# Design review: an antibody Fv against a bacterial PqqD family protein

The target, a bacterial PqqD family protein or one domain of it: MKAQEAVVFTDLDDGSAVLLHLDNKFYYSLNESGSFMWQLIEKNDGAMSKEKLVEALCEQFDVSPDQAQSDVSEFIEDLTREGLISVKSDS

The starting Fv: VH: EVQLVESGGGLVQPGRSLRLSCAASGFTFSFYFMHWARQVPGKGLEWVSGILNTGGFIEYADSVKGRFAMSRDNAKNSLYLEMNSLRTEDTALYYCAKDKLPKGGLQPITIDVWGQGTTVTVSS VL: DIQMTQSPSSLSASVGDRVTITCRASQSIRNYLSWYQQKPGKAPKLLINSASTLQSGVPPWFSGSGSGTDFTLTISSLQPEDFATYYCQQNRAIPWTFGQGTKVEIK

The two are predicted to dock like this:
């Protein structure tokens, strides 16, 4: 999955962040785990997968694998729906 | 308590310039996106412009684009609107406004606090 | 631009009345709608965001409903302090746009 180029990420000092989609001018807030996941997606430039995000989330935060899988799936669905990421079919 | 205090309004002739200021207090100014809005007699409320917390991106309503310049100084907790080539239709009460800091998940961003405004009158 | 149309433009009501104000968007804005109250000589005050979420300190007789294009602000029992002008605003797309306002007056 790959971050769209028209999206600006602004880190906040409390671990949260904001995304701005420059084409549609819509703002999105990210909590600490959302900010962490976004940065991994952006840093890996299309190489990030749902499975790798679940693994990273479990490693960084005190969450069960089942909860992390649910959270990652919901996050990716939200980002895809809002046009903030693109998901490649070759998983 | 969040306070936004606008200043710099006045009576000017068409084609002239004014610079509005907004002094912010009661919150960490550098965390928040800020906006200018105006209330036009007979037409109600209109969003004018918005600026990221860092000042790195600024957006304007089409009616003022190319004539107005928004800026911020995070060290002084201050927001500015430089209004050039003023027209009679720019006559309004101008508000400084604070964005609501979004917390958790994907959420819409909402203006939550407005100043009391400063009046700009553009008349021959 | 997304146009916001409020109805009615004004109304007269008595203390204790149920008041309903509607707002219609020219295209779907999901639930990205805010309601503001403005009293004469005062700045707008945010009442409701996300169509139905009451802000802290807003009296419980205010409520909001709707999604898509049709939204409603309800004042279930109008109080003396609620005589004001009410605005809806969409925050789905820039430029953010407001309804023309609804003035609620004493009958």
């Amino acid at each position: 999955m790959k971050a769209q180029e028209a999206v600006v990420f602004t880190d906040l000092d409390d671990g949260s962040a904001v995304l701005l989609h420059l084409d549609n001018k819509f703002y999105y807030s990210l909590n600490e785990s959302g900010s962490f996941m976004w940065q991994l997606i952006e840093k890996n430039d299309g190489a990030m997968s749902k499975e790798k995000l679940v693994e990273a989330l479990c490693e960084q935060f005190d969450v069960s694998p089942d909860q992390a899988q649910s959270d990652v799936s919901e996050f990716i669905e939200d980002l895809t729906r809002e046009g903030l990421i693109s998901v490649k079919s070759d998983s | 308590e969040v306070q936004l205090v606008e200043s710099g309004g006045g009576l000017v002739q068409p084609g002239r310039s004014l610079r509005l200021s907004c002094a912010a207090s009661g919150f960490t100014f550098s965390f928040y996106f800020m906006h200018w809005a105006r209330q036009v007699p007979g037409k109600g409320l209109e969003w004018v412009s918005g600026i990221l917390n860092t000042g790195g991106f600024i957006e304007y309503a089409d009616s003022v684009k190319g004539r107005f310049a928004m800026s911020r100084d995070n060290a002084k907790n201050s927001l500015y609107l430089e209004m050039n080539s003023l027209r009679t239709e720019d006559t309004a009460l101008y508000y400084c406004a604070k964005d609501k800091l979004p917390k958790g998940g994907l959420q819409p961003i909402t203006i939550d606090v407005w100043g009391q405004g400063t009046t700009v009158t553009v008349s021959s | 631009d997304i146009q916001m149309t409020q109805s009615p433009s004004s109304l007269s009501a008595s203390v204790g009345d149920r008041v309903t104000i509607t707002c219609r968007a020219s295209q779907s804005i999901r639930n990205y709608l805010s309601w503001y109250q403005q009293k004469p000589g005062k700045a707008p005050k945010l009442l409701i965001n996300s169509a139905s979420t009451l802000q802290s300190g807003v009296p419980p007789w205010f409520s909001g409903s709707g999604s898509g294009t049709d939204f409603t602000l309800t004042i279930s029992s109008l109080q003396p302090e609620d005589f004001a002008t009410y605005y809806c605003q969409q925050n789905r797309a820039i430029p953010w746009t407001f309804g023309q306002g609804t003035k609620v007056e004493i009958k």

The site combines strand residues, including Thr10, Leu12, Val18 and the stretch from Lys25 to Leu30, with loop residues such as Asn31 and a helical face bearing Phe75, Asp78, Leu79, Arg81 and Glu82. Antibody residues are labelled heavy-chain or light-chain and numbered sequentially along each chain; residues without a chain label belong to the target.

All structures and effects described here are computed predictions, and none has been verified by experiment. Each round mutates the incumbent, the best design so far, and is compared with it.

## 1. Heavy-chain L101F and light-chain Y32I

L101F puts an aromatic ring in CDR-H3, while Y32I removes one from CDR-L1. The starting design has no reliable placement on the target, so neither old residue has known contacts. Predicted binding is reduced. The variant's placement is also uncertain, leaving no contacts to explain the decline, and the start remains the incumbent.

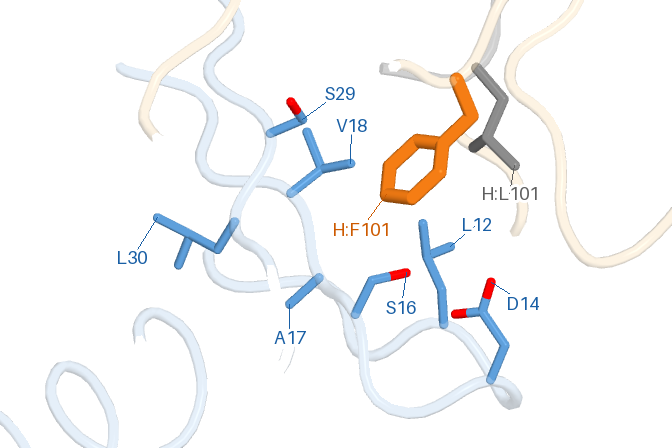
Heavy-chain L101F near target Leu12, Ser16 and Val18, with the old side chain gray, the new one orange and target residues blue. The close-ups each come from a single predicted structure, whose polar contacts are dashed; some don't hold up in repeat predictions, and the text doesn't count them.

## 2. Heavy-chain T54N and G105P

These mutations alter CDR-H2 and CDR-H3, again at positions with no established contacts. The pair is predicted to strengthen binding greatly and is carried forward. The Fv now adopts a defined pose, with heavy-chain Pro105 against Phe75, while heavy-chain Asn54 makes no persistent contact. Proline may stiffen the loop while offering the aromatic ring a nonpolar surface, although neither mutation is tested alone.

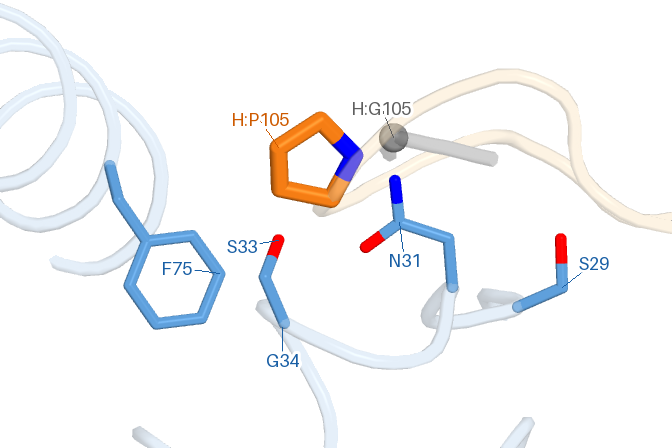
Heavy-chain G105P with target Asn31, Gly34 and Phe75.

## 3. Light-chain R30Q and I94W

Light-chain Arg30 forms a salt bridge with Glu82, despite the like charge of Arg81 nearby. Light-chain Ile94 rests on Lys25 and Tyr27 and shares a backbone hydrogen bond with Lys25. Computed binding goes down sharply, and the pair is dropped. No dependable pose remains. Glutamine gives up the charge pairing and tryptophan may crowd the strand, so either could be responsible.

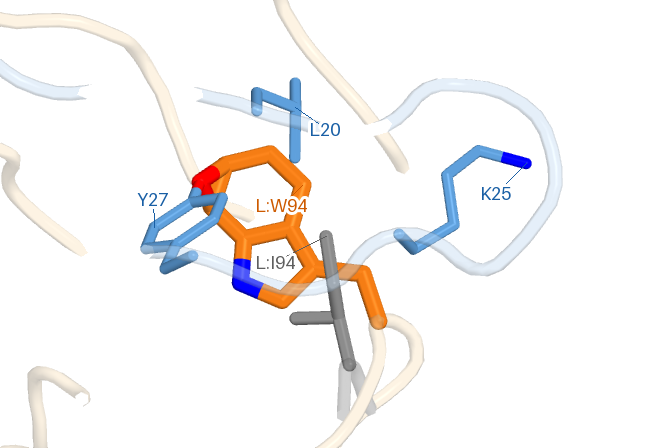
Light-chain I94W with target Leu20, Lys25 and Tyr27.

## 4. Heavy-chain P102F and L106T, light-chain A93R

Heavy-chain Pro102 lies against Ser16, Ser29, Leu30 and Asn31. Heavy-chain Leu106 sits among Tyr28, Leu30, Phe75, Asp78, Leu79 and Leu84, and light-chain Ala93 touches Phe26. The predicted effect is strongly negative, so the incumbent stays. The variant cannot be placed with confidence. Threonine is probably too short and polar for the leucine's largely hydrophobic pocket, but the two enlarged side chains could also disrupt the fit.

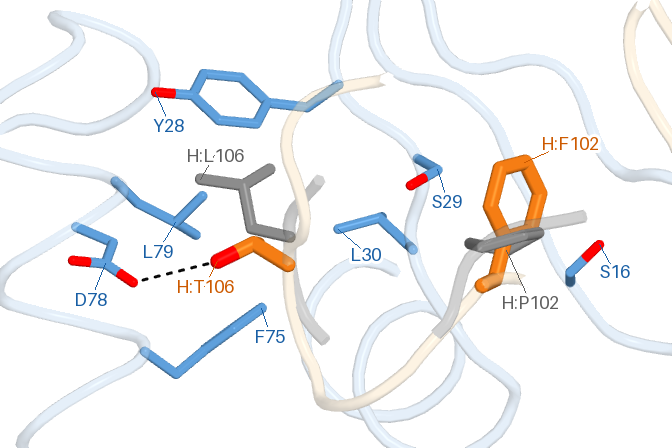
Heavy-chain L106T and P102F with target Ser16, Tyr28, Leu30, Phe75 and Leu79.

## 5. Heavy-chain F33S and L106H

Heavy-chain Phe33 in CDR-H1 contacts Val18 and Tyr27, while heavy-chain Leu106 fills the pocket between strand and helix. Replacing them is predicted to impair binding severely, and neither change is kept. The pose again becomes uncertain. Both mutations put polar groups where nonpolar ones were packed, a plausible cost that cannot be divided between them.

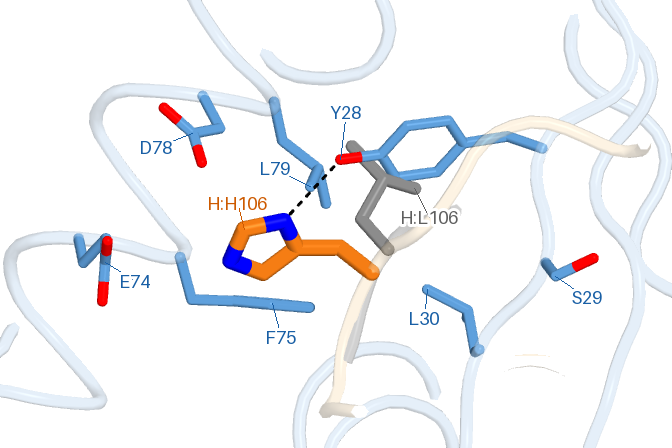
Heavy-chain L106H with target Tyr28, Leu30, Phe75 and Leu79.

## 6. Heavy-chain F57L, P105G and Q107G

In the heavy chain, Phe57 touches Leu20, Pro105 meets Phe75, and Gln107 makes backbone hydrogen bonds with Ser29. Predicted binding is reduced, and the set is discarded. With no trustworthy pose, the cause is unclear. The new glycines flank heavy-chain Leu106 and may together loosen the loop that presents it.

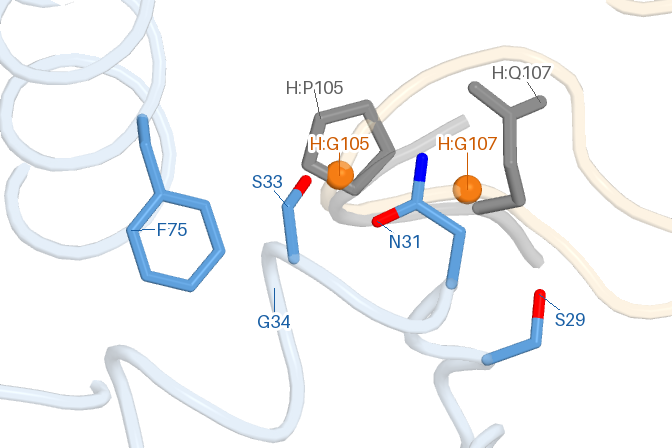
Heavy-chain P105G and Q107G with target Ser29, Asn31 and Phe75.

## 7. Heavy-chain F57M

Here only heavy-chain Phe57, the CDR-H2 residue against Leu20, changes. Computed binding goes up, and this variant becomes the incumbent. The methionine lies against Tyr27, while heavy-chain Phe31 loses its packing on Asp14. A flexible, unbranched side chain may adapt to this part of the strand surface more easily than a rigid ring.

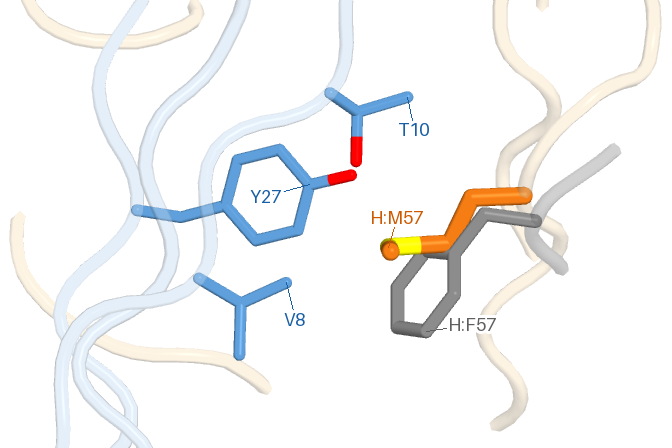
Heavy-chain F57M with target Val8, Thr10 and Tyr27, the old binder laid onto the new pose.

## 8. Light-chain A93V

A93V enlarges the CDR-L3 side chain that touches Phe26. This is predicted to weaken binding substantially, so alanine stays. Valine still reaches Phe26, but light-chain Arg92 loses its backbone hydrogen bond with Tyr27, and light-chain Ile94 no longer packs against Lys25. The branched side chain seems to push the loop off the strand. Alanine probably suits this position because it lets the backbones approach closely.

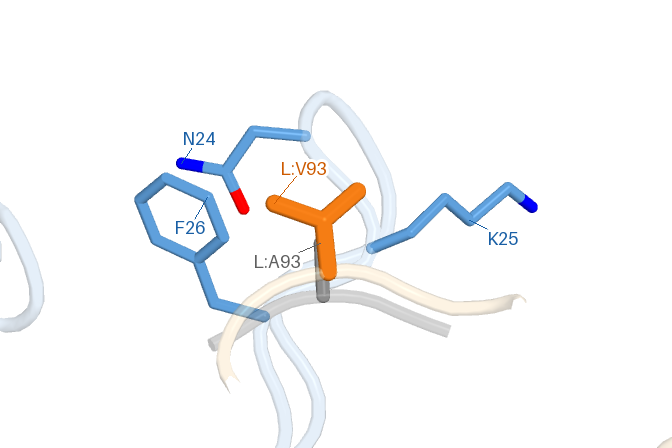
Light-chain A93V with target Asn24, Lys25 and Phe26.

## 9. Heavy-chain G104H and light-chain Y32W

Heavy-chain Gly104 hydrogen-bonds through its backbone to Asn31, and light-chain Tyr32 lies against Tyr28 and Glu82. Predicted binding is much reduced, and the incumbent holds. Both new residues keep those partners, and heavy-chain Phe31 and Lys103 gain contacts with Asp14 and Asn31, respectively. However, heavy-chain Phe33 leaves Leu12 and Val18, and heavy-chain Gln107 loses a hydrogen bond to Ser29. The added bulk may shift the heavy chain, though which mutation does so is unresolved.

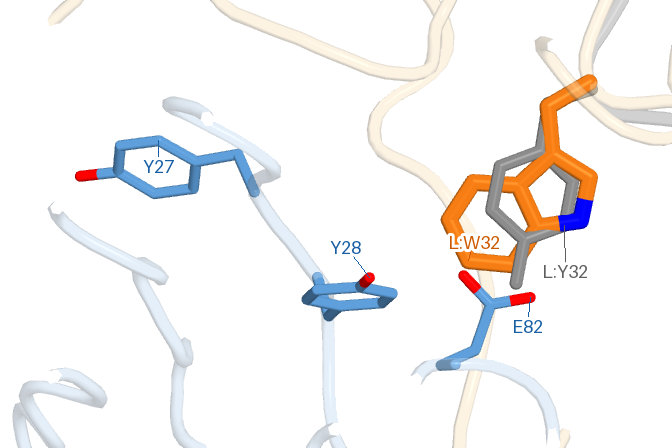
Light-chain Y32W with target Tyr27, Tyr28 and Glu82.

## 10. Heavy-chain F33I and L52F

Heavy-chain Phe33 and Leu52 both cover Leu12 and Val18, with the leucine also reaching Thr10. The predicted effect is negative, and the pair is set aside. The isoleucine has no lasting contact, while the new phenylalanine meets Val18 and Tyr27. Heavy-chain Glu59 gains a hydrogen bond to Tyr27, but this apparently fails to offset both positions leaving Leu12.

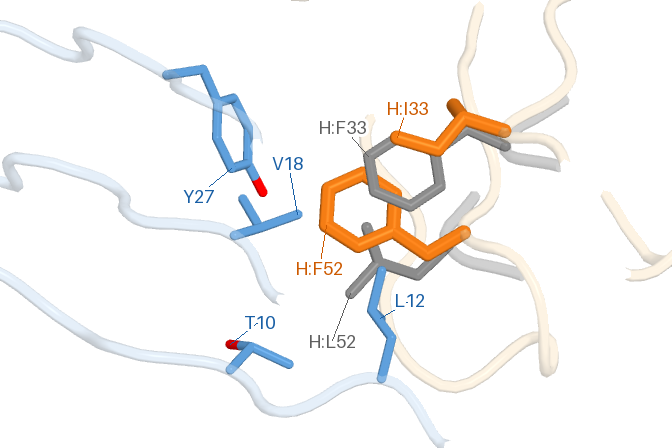
Heavy-chain L52F and F33I with target Thr10, Leu12, Val18 and Tyr27.

## 11. Heavy-chain L106W

L106W puts a larger hydrophobic residue at the position held among Tyr28, Leu30, Phe75, Asp78, Leu79 and Leu84. Computed binding goes down steeply, and leucine is retained. Tryptophan touches Tyr28, Leu30 and Glu82 but misses the rest of the pocket. Heavy-chain Leu52 also leaves Val18, light-chain Tyr32 leaves Tyr28, and light-chain Arg92 loses its backbone bond with Tyr27. The ring is probably too large to enter and unseats both chains. Alongside the threonine and histidine variants, this suggests that the pocket selects for shape as well as hydrophobicity.

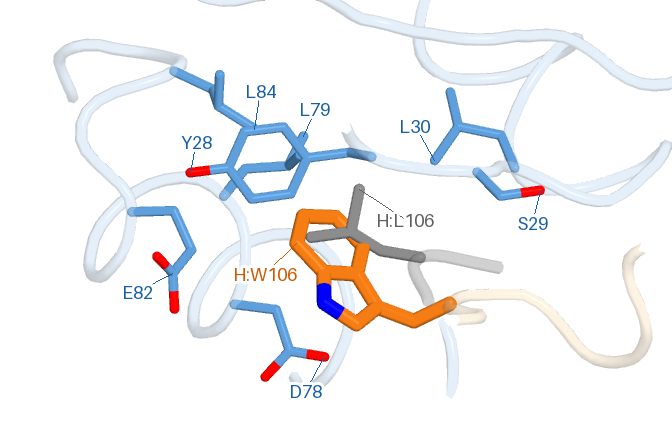
Heavy-chain L106W with target Tyr28, Leu30, Leu79, Glu82 and Leu84.

## 12. Light-chain Y32L

Y32L removes the CDR-L1 ring that lies against Tyr28 and Glu82. The mutation is predicted to impair binding and is not adopted. Leucine makes no stable contact, light-chain Arg30 stops packing against Arg81, and the backbone bond between light-chain Arg92 and Tyr27 disappears. Tyrosine's reach and flat face probably help seat the neighboring residues.

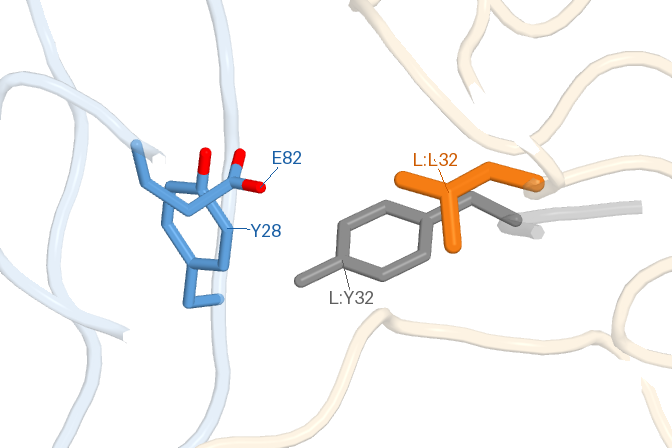
Light-chain Y32L with target Tyr28 and Glu82.

## 13. Heavy-chain P102W and light-chain I94W

Heavy-chain Pro102 contacts Ser29 and Asn31, and light-chain Ile94 lies along Lys25 and Tyr27. With tryptophan at both positions, the predicted effect is strongly negative and the incumbent stays. No convincing pose emerges. Crowding would be consistent with rounds 3 and 4, although neither position is ever changed alone.

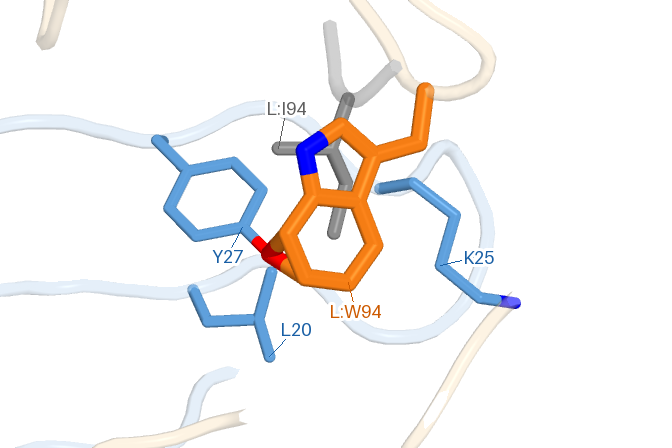
Light-chain I94W with target Leu20, Lys25 and Tyr27.

## 14. Heavy-chain K103S, Q107G and P108E

Within heavy-chain CDR-H3, Lys103 grazes Asn31, Gln107 makes backbone hydrogen bonds with Ser29, and Pro108 lightly touches Tyr27 and Ser29. Predicted binding is improved, and all three mutations are carried forward. The serine has no regular partner, the glycine keeps the backbone pairing with Ser29, and the glutamate adds a bond to Ser29 through its own backbone. The loop may settle better along the strand, but no single mutation can be credited. Q107G also appears in round 6, where heavy-chain Pro105 is removed with it, so its surroundings may matter.

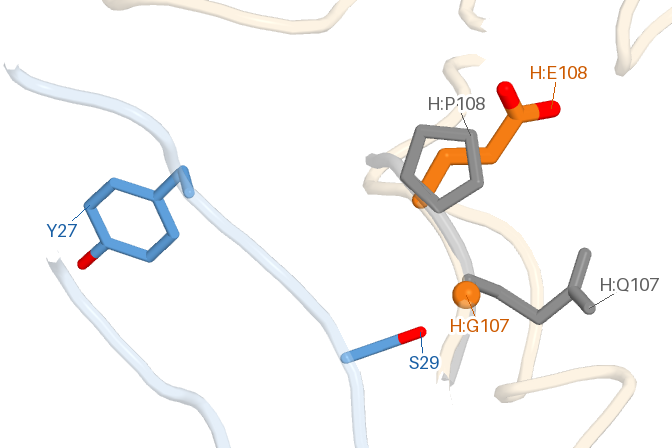
Heavy-chain Q107G and P108E with target Tyr27 and Ser29.

## 15. Heavy-chain F33I and M57L, light-chain R30I

Heavy-chain Phe33 covers Leu12 and Val18, and heavy-chain Met57 touches Leu20 and Tyr27. Light-chain Arg30 lies against Arg81 and pairs with Glu82. Predicted binding is essentially unchanged, so the incumbent stands. The new isoleucines only brush Val18 and Glu82, and the leucine keeps Tyr27. The salt bridge goes, as does the backbone bond from light-chain Arg92 to Tyr27. These losses may be balanced by heavy-chain Phe31 packing against Asp14 and heavy-chain Asn53 bonding to the Leu12 backbone.

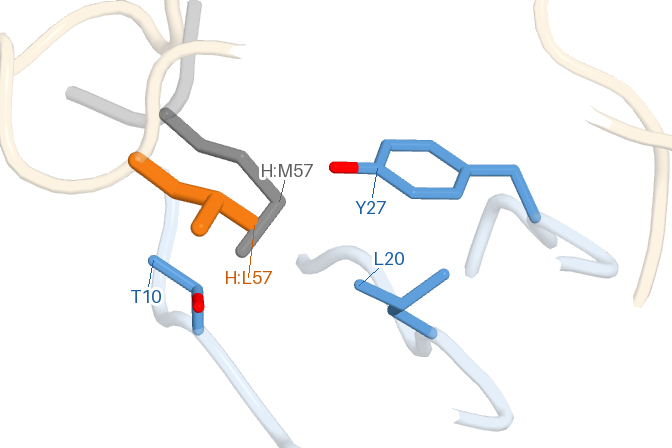
Heavy-chain M57L with target Thr10, Leu20 and Tyr27.

## 16. Heavy-chain L52V and light-chain R30I

Heavy-chain Leu52 rests on Thr10 and Val18, while light-chain Arg30 supplies its salt bridge to Glu82. Computed binding goes down, and both mutations are dropped. Valine contacts Leu12 and Val18 but not Thr10, and isoleucine merely skims Glu82. Light-chain Tyr32 gains a hydrogen bond to Glu82 but leaves Tyr28. Since R30I is also part of the neutral set in round 15, the shorter valine may contribute, though the comparison does not isolate it.

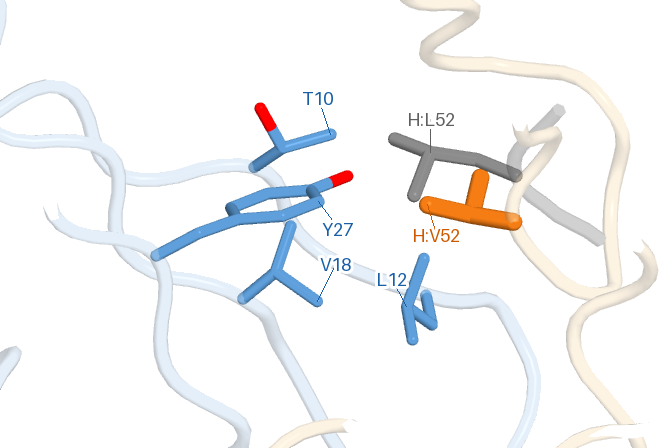
Heavy-chain L52V with target Thr10, Leu12, Val18 and Tyr27.

## 17. Heavy-chain F31N and F33I

In CDR-H1, heavy-chain Phe31 grazes Asp14 and heavy-chain Phe33 covers Leu12 and Val18. The pair is predicted to improve binding and joins the incumbent. The asparagine only brushes Asp14, and the isoleucine only brushes Val18. Heavy-chain Ile58 takes over from Met57 against Tyr27. These contacts do not clearly explain the gain, though a polar residue may suit the acidic loop better than a poorly packed ring. F33I has now appeared in negative, neutral and positive combinations, so its own effect remains uncertain.

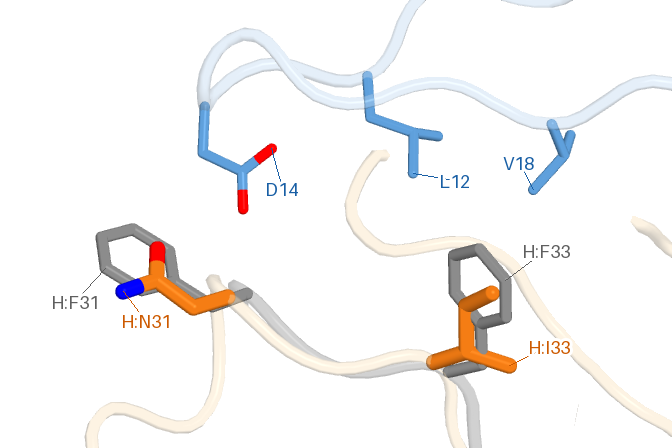
Heavy-chain F33I and F31N with target Leu12, Asp14 and Val18.

## 18. Heavy-chain G56S, M57L and E108P

Heavy-chain Gly56 and Met57 have no consistent target contact at this stage, and heavy-chain Glu108 bonds to Ser29 through its backbone. The set is predicted to weaken binding and is not kept. The serine grazes Thr10, the leucine meets Tyr27, and the proline preserves the Ser29 bond. In the heavy chain, Glu59 gains contacts with Tyr27 and Leu106 with Leu30. However, that chain's Leu52 leaves Val18, its Ile58 leaves Tyr27, and its Pro105 loses a backbone bond with Asn31. Those losses appear to outweigh the gains.

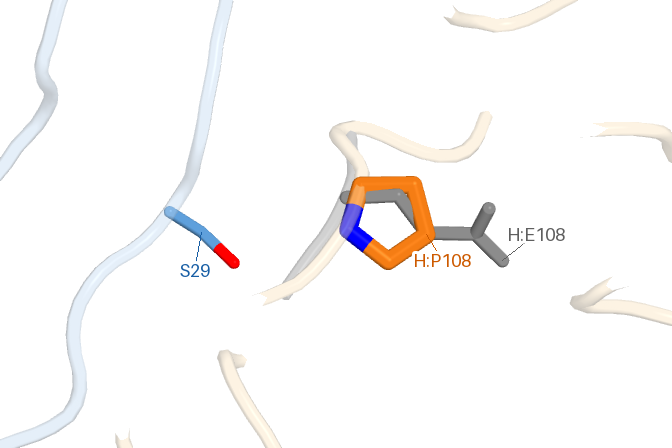
Heavy-chain E108P with target Ser29.

## The resulting design

The best design is the incumbent from round 17: VH: EVQLVESGGGLVQPGRSLRLSCAASGFTFSNYIMHWARQVPGKGLEWVSGILNNGGMIEYADSVKGRFAMSRDNAKNSLYLEMNSLRTEDTALYYCAKDKLPSGPLGEITIDVWGQGTTVTVSS VL: DIQMTQSPSSLSASVGDRVTITCRASQSIRNYLSWYQQKPGKAPKLLINSASTLQSGVPPWFSGSGSGTDFTLTISSLQPEDFATYYCQQNRAIPWTFGQGTKVEIK

It carries heavy-chain F31N, F33I, T54N, F57M, K103S, G105P, Q107G and P108E, with the light chain unchanged. Its predicted binding is greatly improved over the start, and its interface is modelled with confidence.

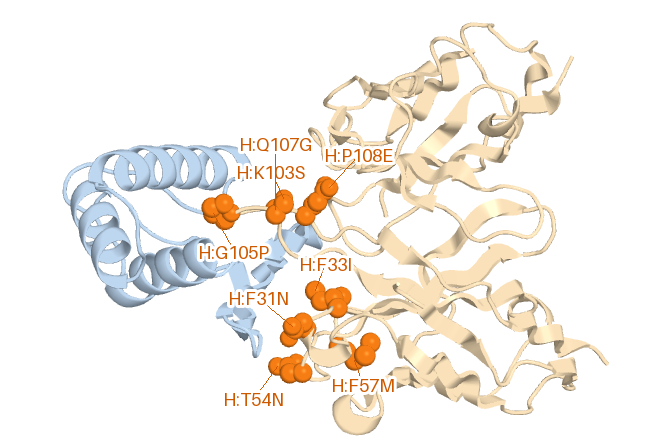
The whole final complex, with the target pale blue, the binder pale orange and side chains that differ from the start as orange spheres.

## What this target wants from a binder

The predictions favor a leucine at heavy-chain 106, filling the pocket formed by Tyr28, Phe75, Asp78, Leu79 and Leu84. Around it, they favor a compact CDR-H3, with heavy-chain Pro102 against Ser29 to Asn31, Pro105 on Phe75, and Ile109 on Tyr27 and Ser29. The heavy-chain backbone bonds to Asn31 from positions 104 and 105, and to Ser29 from 107 and 108.

The strand surface appears to suit medium-sized aliphatic residues: heavy-chain Leu52 over Thr10, Leu12 and Val18, and heavy-chain Ile58 and light-chain Ile94 against Tyr27. Heavy-chain Asn53 and light-chain Trp96 add packing on Leu12 and Tyr27, respectively. Methionine is preferred to phenylalanine at heavy-chain 57, although its contact does not persist.

In the light chain, the predictions favor a small residue at 93, which lets the backbones of Arg92 and Ile94 pair with Tyr27 and Lys25, and a tyrosine at 32 against Tyr28 and Glu82. Light-chain Arg30 and Arg92 form salt bridges with Glu82, though the evidence that the former is needed is mixed.

The clearest things to avoid are tryptophan at heavy-chain 106, valine at light-chain 93 and leucine at light-chain 32, each predicted to weaken binding on its own. Polar residues at heavy-chain 106 and large side chains at heavy-chain 102 or 104 or light-chain 94 also look unfavorable, but that evidence comes only from combinations.